User: The target is an NlpC/P60 domain-containing protein from an unclassified Olsenella, possibly just one domain of it: MPETPQEPEQQPETPPSQGSGGHTPSGGGVATALAQVGKPYVLGTAGPDTFDCSGLVCYSYGYARGRTTYQMINSLKSTGDWKTSMSQLNYGDLIFTSSGHVGIYLGGGQLVHAATPAVGVVVANVWAFYGGGPY

The starting binder is a nanobody: QVQLQESGGGLVQAGGSLRLSCAASGSTSNIEIMDWDRQAPGKQRELVATISRGGQIYYADSVKGRFTISRDNAKNTVYLQMNSLKPEDTAVYYCNANGYRGLTDQIDYWGQGTQVTVSS

Backbone model:
Amino acid sequence: MPETPQEPEQQPETPPSQGSGGHTPSGGGVATALAQVGKPYVLGTAGPDTFDCSGLVCYSYGYARGRTTYQMINSLKSTGDWKTSMSQLNYGDLIFTSSGHVGIYLGGGQLVHAATPAVGVVVANVWAFYGGGPY
Amino acid sequence: QVQLQESGGGLVQAGGSLRLSCAASGSTSNIEIMDWDRQAPGKQRELVATISRGGQIYYADSVKGRFTISRDNAKNTVYLQMNSLKPEDTAVYYCNANGYRGLTDQIDYWGQGTQVTVSS
Repeated sequence: MPETPQEPEQQPETPPSQGSGGHTPSGGGVATALAQVGKPYVLGTAGPDTFDCSGLVCYSYGYARGRTTYQMINSLKSTGDWKTSMSQLNYGDLIFTSSGHVGIYLGGGQLVHAATPAVGVVVANVWAFYGGGPY
Repeated sequence: QVQLQESGGGLVQAGGSLRLSCAASGSTSNIEIMDWDRQAPGKQRELVATISRGGQIYYADSVKGRFTISRDNAKNTVYLQMNSLKPEDTAVYYCNANGYRGLTDQIDYWGQGTQVTVSS
């Protein structure tokens, strides 16, 4: 089942400053992820009812970069897309807070992610940065 | 901490079948996801199929309908039944097991790979 038949349009954007507000490129991935806010976190799941961190990415963007955070990191590195500075990220890029945790960057220092079993899928402030890149 | 033992690769004629196995041993209680990836020469590694402990499955479009992933949780073993093989399926196939450290952080374990070669 293809999850990514369409790529979001890539346009230059001014990265948003820390805080609210940022430019939203058109595309289905971020909108799909945001629609899952409020749903539970369950390890090993990729939707539609429950998610883990990389499962939310797979649900939103498909499986072209793998299923696990490590596979996604390796994929980004292999395509030359791995970024080591948060200032290089655009809205909708993957953002890794550790090698084992991923969300979707919303600009303005925010991400959407499946956080923990106690919290579920939420929008939150980015609290740590390991790396990231465009899906 | 977790060791993966792959088997079942080899040479097969186009249209043929192979069955890959990957057994996980060691500290396996926190393994949630087991997958098969593949990498052909000069190509990027790609996910072929994934299965969770609860049985949630995904297949890459290129193998859907031809490959079947299955899992024996009691044996911590994942299988890939590969039918109707094509020369394009020629690759090193890697087993991956994904566990969790703490509540949510993922950690991967990888096998050394097994060669599958499909002749036309």

How does it sit?

Reply: Every structure here, and every effect on binding, is a computed prediction rather than a measurement. Numbering runs sequentially along each chain, not by an antibody scheme.

The binder's CDR3 reaches from target Leu43 and Asp52 across to target Ser98, Gly100 and Thr68 through Tyr70. CDR1 and CDR2 lie along the target loop from Leu43 to Gly47. The framework contributes too, meeting target Tyr63, Gly66 and Gln71.

User: Binder Gln56 in CDR2 hydrogen-bonds to the backbone of target Ala46 and Gly47. Binder Tyr100 in CDR3 packs on target Leu43 and hydrogen-bonds to Asp52. Verdict on Q56T with Y100L?

Reply: Strongly detrimental to predicted binding. The variant cannot be placed reliably, so its contacts are unknown. Threonine may be too short for the backbone bonds, and leucine lacks a hydroxyl, but the two effects cannot be separated.

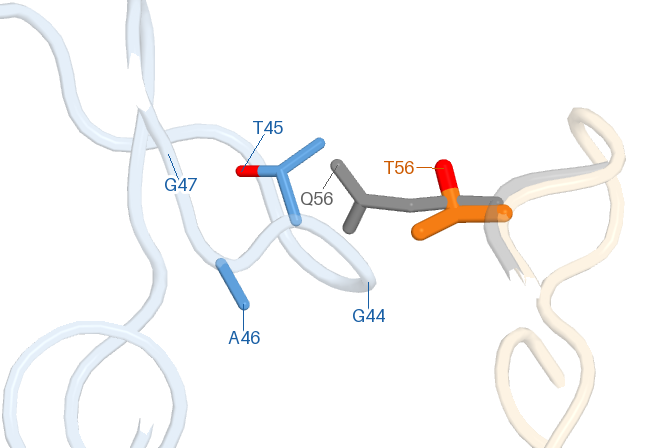
Q56T beside target Gly44 through Gly47, with the old side chain gray, the new one orange and target residues blue. Throughout, dashed lines are the polar contacts of just the one model drawn; the description keeps to bonds found in a majority of the models.

User: Binder Ser52 in CDR2 rests against target Gly44. Is S52H bad news for binding?

Reply: Yes, very bad news in the prediction. Again no dependable pose emerges. A ring probably does not fit where serine lies so close to the target loop.

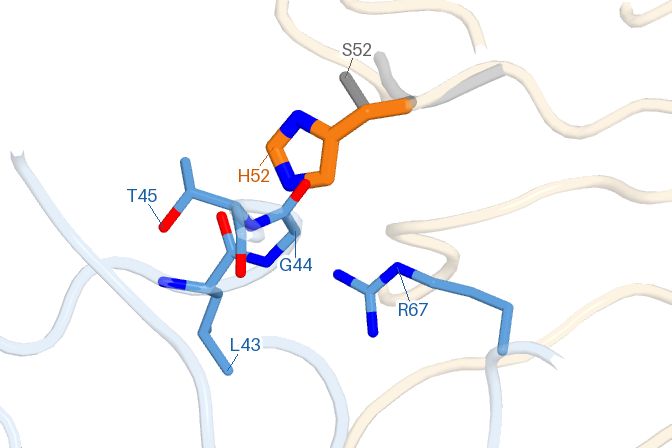
S52H laid onto the earlier pose, near target Leu43, Gly44, Thr45 and Arg67.

User: In the binder's CDR3, Asn96 grazes target Thr68 and Gln71, and Ile107 grazes target Tyr70. Should I expect N96Q with I107N to leave binding intact, or change it?

Reply: Expect it to change for the worse. Gln96 gains a hydrogen bond to target Gln71 and Asn107 one to target Tyr70, but binder Asp105 loses its bond to target Ser98. The new bonds may come at the cost of CDR3's fit, though neither change can be singled out.

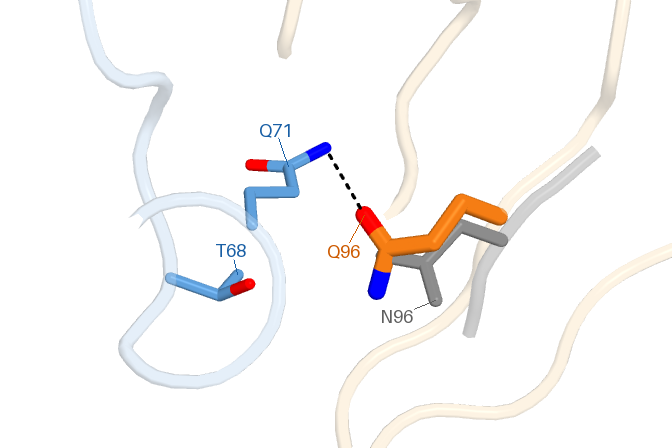
N96Q with target Thr68 and Gln71.

User: Binder Asp105 in CDR3 hydrogen-bonds to target Ser98 and packs on Gly100. Verdict on D105E?

Reply: Beneficial, as modelled, and it joins the baseline. Glutamate keeps the same partners, so the contacts alone do not explain the gain. Its extra methylene may let the carboxylate reach target Ser98 more comfortably.

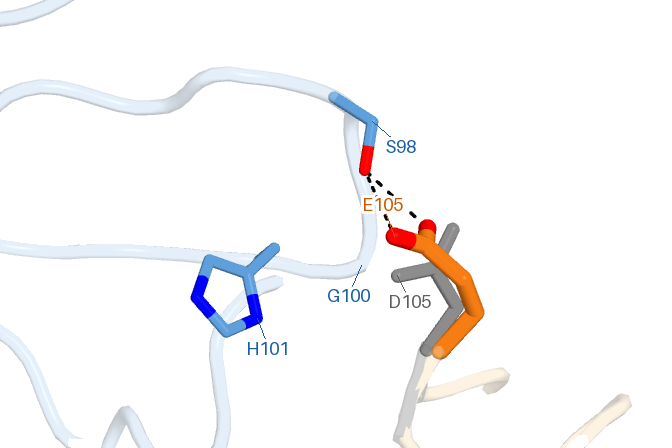
D105E with target Ser98, Gly100 and His101.

User: Binder Ile107 only brushes target Tyr70. Is I107F bad news?

Reply: Yes, predicted binding drops. Phenylalanine still hardly meets target Tyr70. Binder Gln106 gains a hydrogen bond to target Thr69, while binder Asp108 stops packing on target Thr68. The ring seems to disturb its neighbours without adding useful contact.

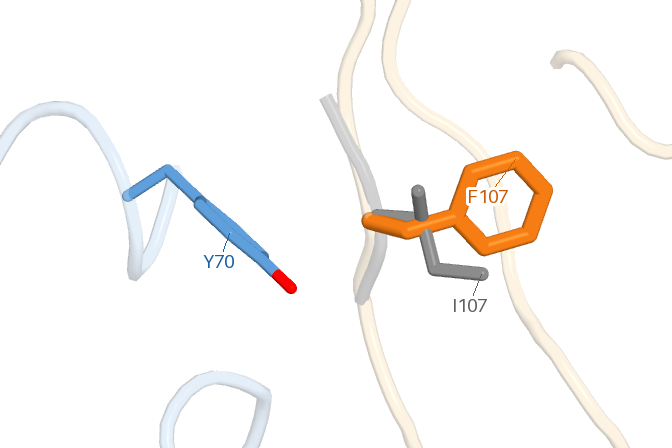
I107F near target Tyr70, with the old binder laid onto the new pose.

User: Binder Tyr58 in CDR2 packs on target Tyr63. Should I expect Y58H to leave binding intact, or change it?

Reply: Expect a change for the better, so the baseline now carries Y58H and D105E. Histidine still packs on target Tyr63. A smaller ring may settle there more easily, but no new contact accounts for the improvement.

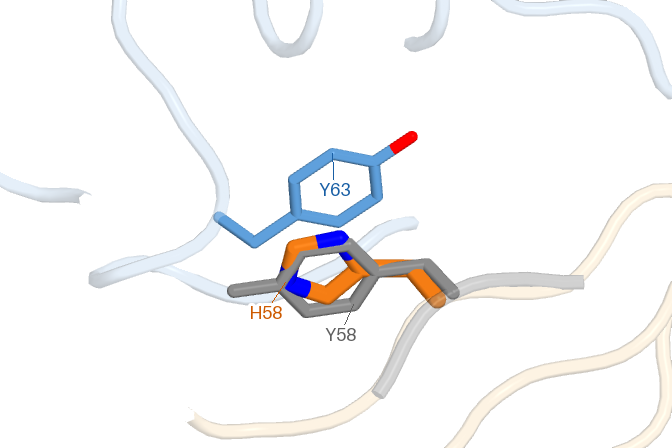
Y58H with target Tyr63.

User: In this baseline, binder Gln56 packs on target Thr45 as well as bonding to the backbone of Ala46 and Gly47. Verdict on Q56F?

Reply: Detrimental, by prediction. Phenylalanine packs on target Ala46 and Tyr63, and binder Gln44 gains a hydrogen bond to target Ser78. The backbone bonds are gone, however, and hydrophobic packing apparently cannot replace them.

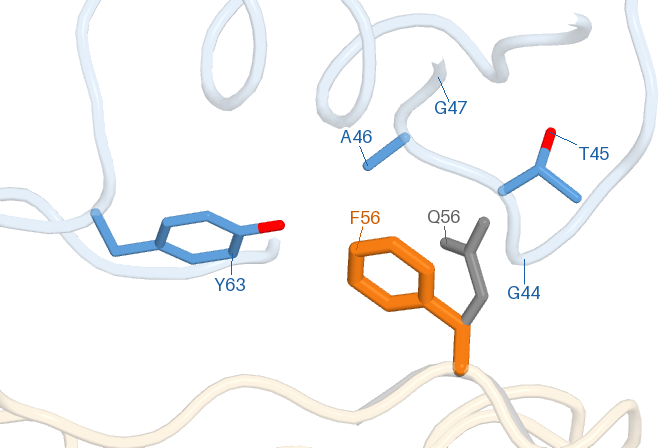
Q56F with target Gly44 through Gly47 and Tyr63.

User: Binder Thr50 in CDR2 packs against target Arg67. Is T50D bad news?

Reply: Yes, the computed binding is far worse. Aspartate still packs on target Arg67, but no salt bridge appears. It may be partly buried with its charge unsatisfied, so an opposite charge nearby is no guarantee of a gain.

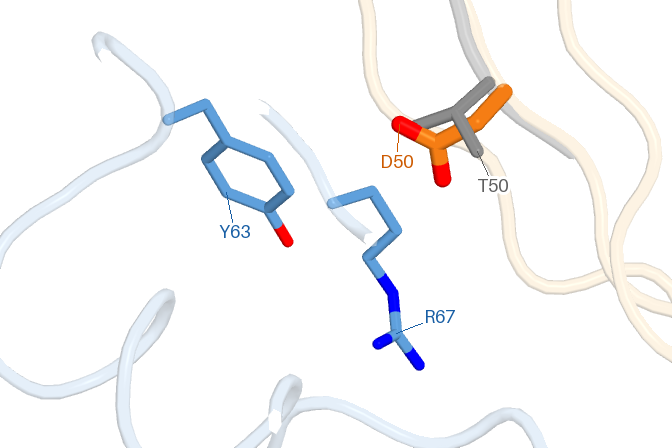
T50D with target Tyr63 and Arg67.

User: In CDR3, binder Thr104 now packs on target Tyr41. Binder Asp108 hydrogen-bonds to target Thr68 and packs on it and Tyr70. Should I expect T104V with D108Q to leave binding intact, or change it?

Reply: Expect it to improve, and both changes enter the baseline. Val104 packs on target Tyr41 and Thr116, and binder Leu103 also picks up Thr116. Gln108 preserves the aspartate's contacts without its charge. Swapping a hydroxyl for a methyl plausibly suits the patch around target Tyr41, but the credit belongs to the pair.

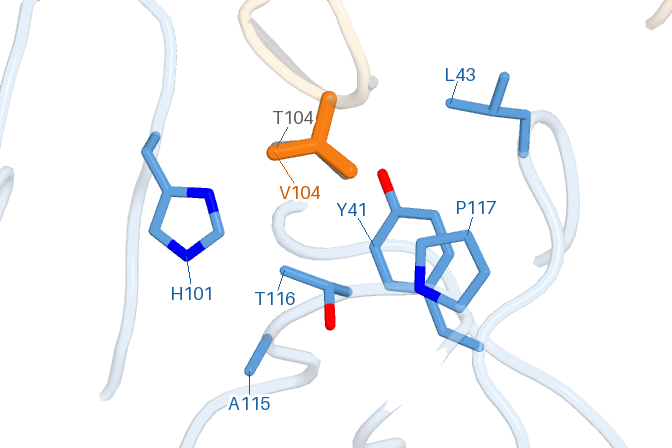
T104V with target Tyr41, Leu43, His101, Ala115, Thr116 and Pro117.

User: Back to binder Ser52, which lies against target Gly44. Verdict on S52G?

Reply: Detrimental in the model. Glycine scarcely reaches target Gly44, and binder Leu103 loses its packing on target Pro117. Taken with the histidine variant, this suggests a space that needs a small side chain to fill it.

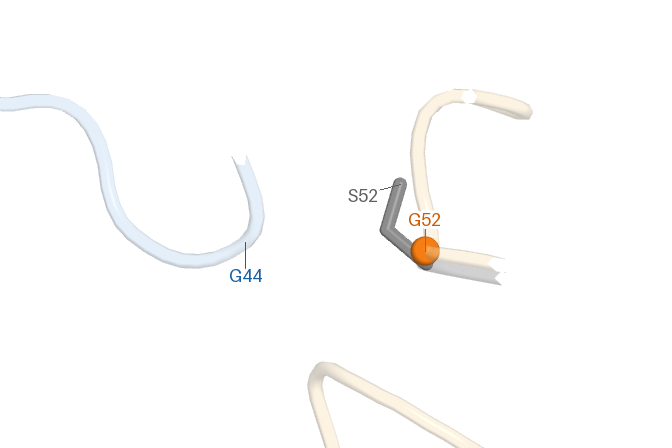
S52G with target Gly44.

User: Binder Gln106 in CDR3 hydrogen-bonds to target Ser54 and Thr69, including Thr69's backbone. It packs on target Thr69, Tyr70 and Gly100, and its own backbone bonds to the last two. Is Q106H bad news?

Reply: Yes, predicted binding falls sharply. Of that network, only the backbone bond to target Tyr70 survives. Binder Gln108 also stops packing on target Thr68, while binder Ile33 gains that contact and binder Gln44 packs on target Ser78. A rigid ring probably cannot match glutamine's reach and its arrangement of donor and acceptor.

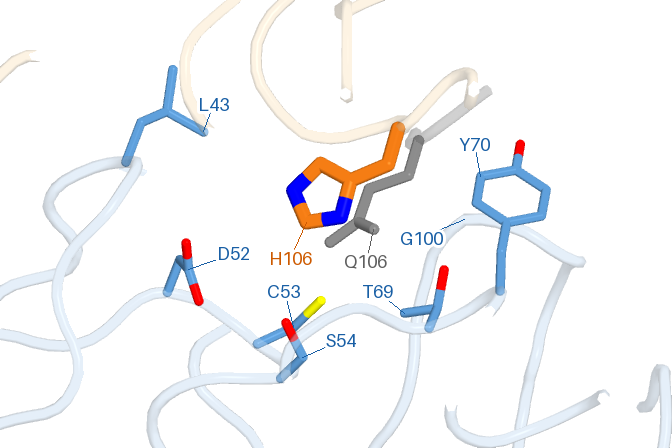
Q106H with target Leu43, Asp52, Cys53, Ser54, Thr69, Tyr70 and Gly100.

User: Binder Asp35 in CDR1 hydrogen-bonds to target Gln71, and binder Ser52 sits on target Gly44. Should I expect D35S with S52D to leave binding intact, or change it?

Reply: Expect it to get much worse. The pose moves, and neither new residue holds a steady contact. Binder Glu32 and Ile33 leave target Gly44, and binder Leu47 leaves target Tyr63. Ser35 may be too short and Asp52 too large or charged, and either could be responsible.

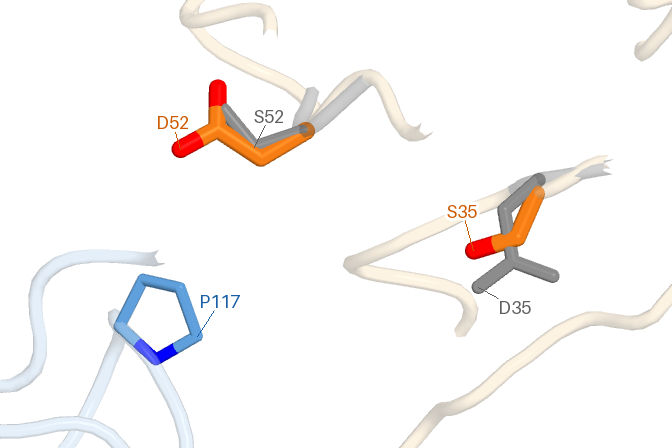
D35S and S52D, with target Pro117 drawn and the old binder laid onto the new pose.

User: Binder Tyr100 still packs on target Leu43 and hydrogen-bonds to Asp52. Verdict on Y100W?

Reply: Computed to be detrimental. Tryptophan packs on both residues, but its hydrogen bond goes to target Tyr41 instead. Binder Leu103 loses its packing on target Thr116, and binder Gln108 its packing on target Thr68. Tyrosine's hydroxyl, absent in the earlier leucine variant too, probably helps position CDR3.

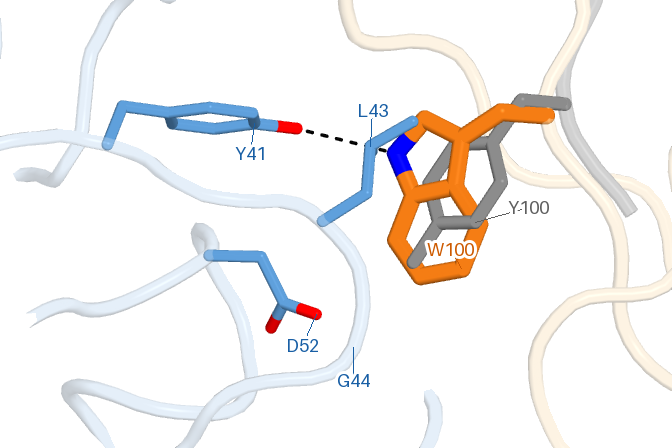
Y100W with target Tyr41, Leu43, Gly44 and Asp52.

User: Binder Gln56 lies on target Thr45 and bonds to the backbone of Ala46 and Gly47. Is Q56R bad news?

Reply: Yes, binding is predicted to weaken. Arginine keeps the packing on target Thr45 but makes neither backbone bond, and binder Gln108 loses its packing on target Thr68. Alongside the threonine and phenylalanine variants, this suggests the loop needs an amide at glutamine's reach.

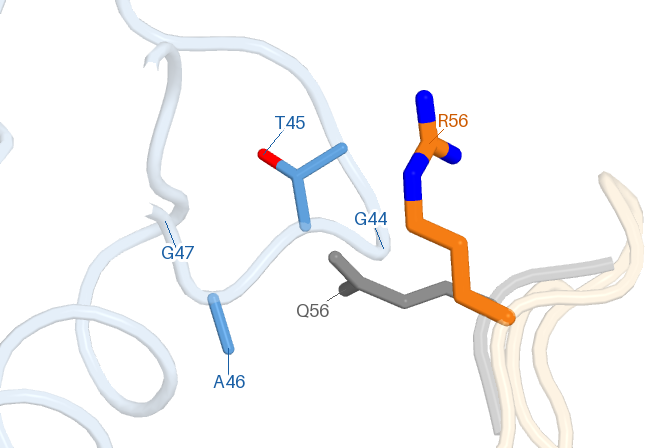
Q56R with target Gly44 through Gly47.

User: Binder Asn96 makes only glancing contact with target Gln71. Should I expect N96W to leave binding intact, or change it?

Reply: Expect a large change for the worse. Tryptophan does pack on target Gln71, but the binder shifts position. There is probably little spare room here, which would also fit the earlier glutamine variant.

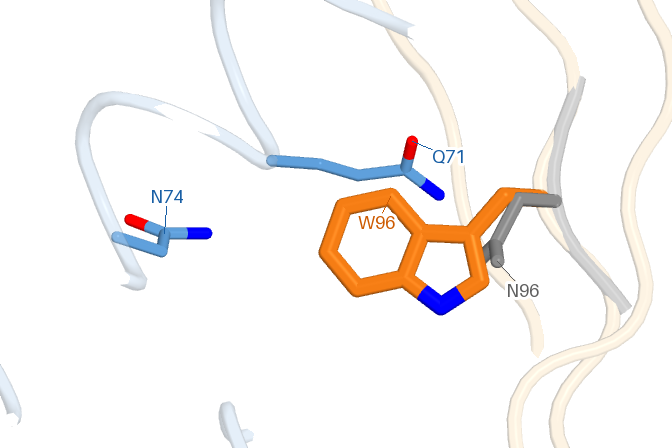
N96W near target Gln71 and Asn74, with the old binder laid onto the new pose.

User: Binder Ile33 in CDR1 packs on target Gly44 and Arg67. Verdict on I33W?

Reply: Strongly detrimental, as predicted. Tryptophan keeps both contacts and adds target Thr68, but the pose is displaced. Binder Thr50 leaves target Arg67, and binder Leu103 leaves target Thr116 and Pro117. The bulky ring likely pries other parts of the interface apart.

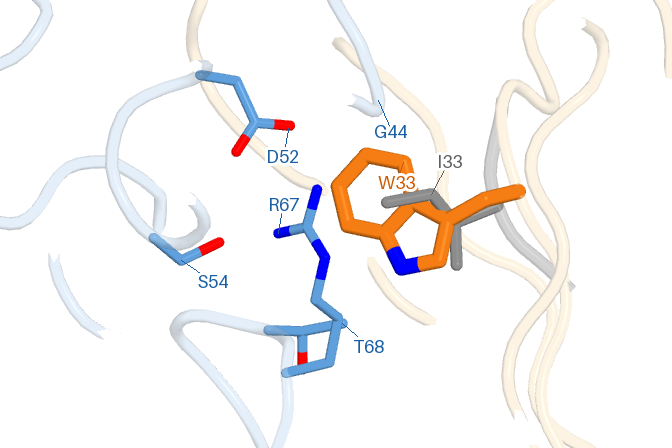
I33W near target Gly44, Asp52, Ser54, Arg67 and Thr68, with the old binder laid onto the new pose.

User: Which design comes out best overall?

Reply: The baseline with Y58H, T104V, D105E and D108Q. Its predicted binding is far better than the starting design's, and its interface is modelled with confidence: QVQLQESGGGLVQAGGSLRLSCAASGSTSNIEIMDWDRQAPGKQRELVATISRGGQIHYADSVKGRFTISRDNAKNTVYLQMNSLKPEDTAVYYCNANGYRGLVEQIQYWGQGTQVTVSS

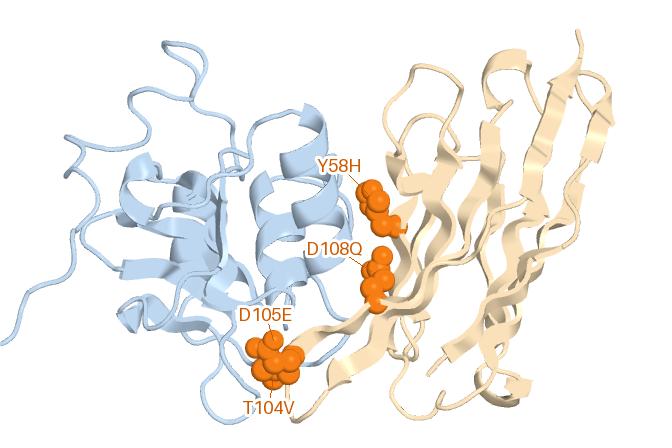
The final complex, with the target pale blue, the binder pale orange and side chains that differ from the start as orange spheres.

User: What does this target want from a binder?

Reply: The predictions favor precisely placed hydrogen bonds: binder Gln106 to target Ser54 and Thr69, binder Gln56 to the backbone of target Ala46 and Gly47, and binder Tyr100 to target Asp52. Binder Asp35 and Asp37 hold target Gln71, though neither is tested alone.

Around those anchors they favor modest refinements: glutamate at binder position 105 for target Ser98, histidine at 58 against target Tyr63, and, as a pair, valine at 104 by target Tyr41 and Thr116 with glutamine at 108 by target Thr68 and Tyr70. Near target Gly44 and Arg67, they prefer the binder's compact Ile33, Thr50 and Ser52.

They disfavor bulky rings at binder positions 33, 52, 96 and 107, aspartate at 50, glycine at 52, and swaps that trade an anchor's hydrogen bonds for more packing.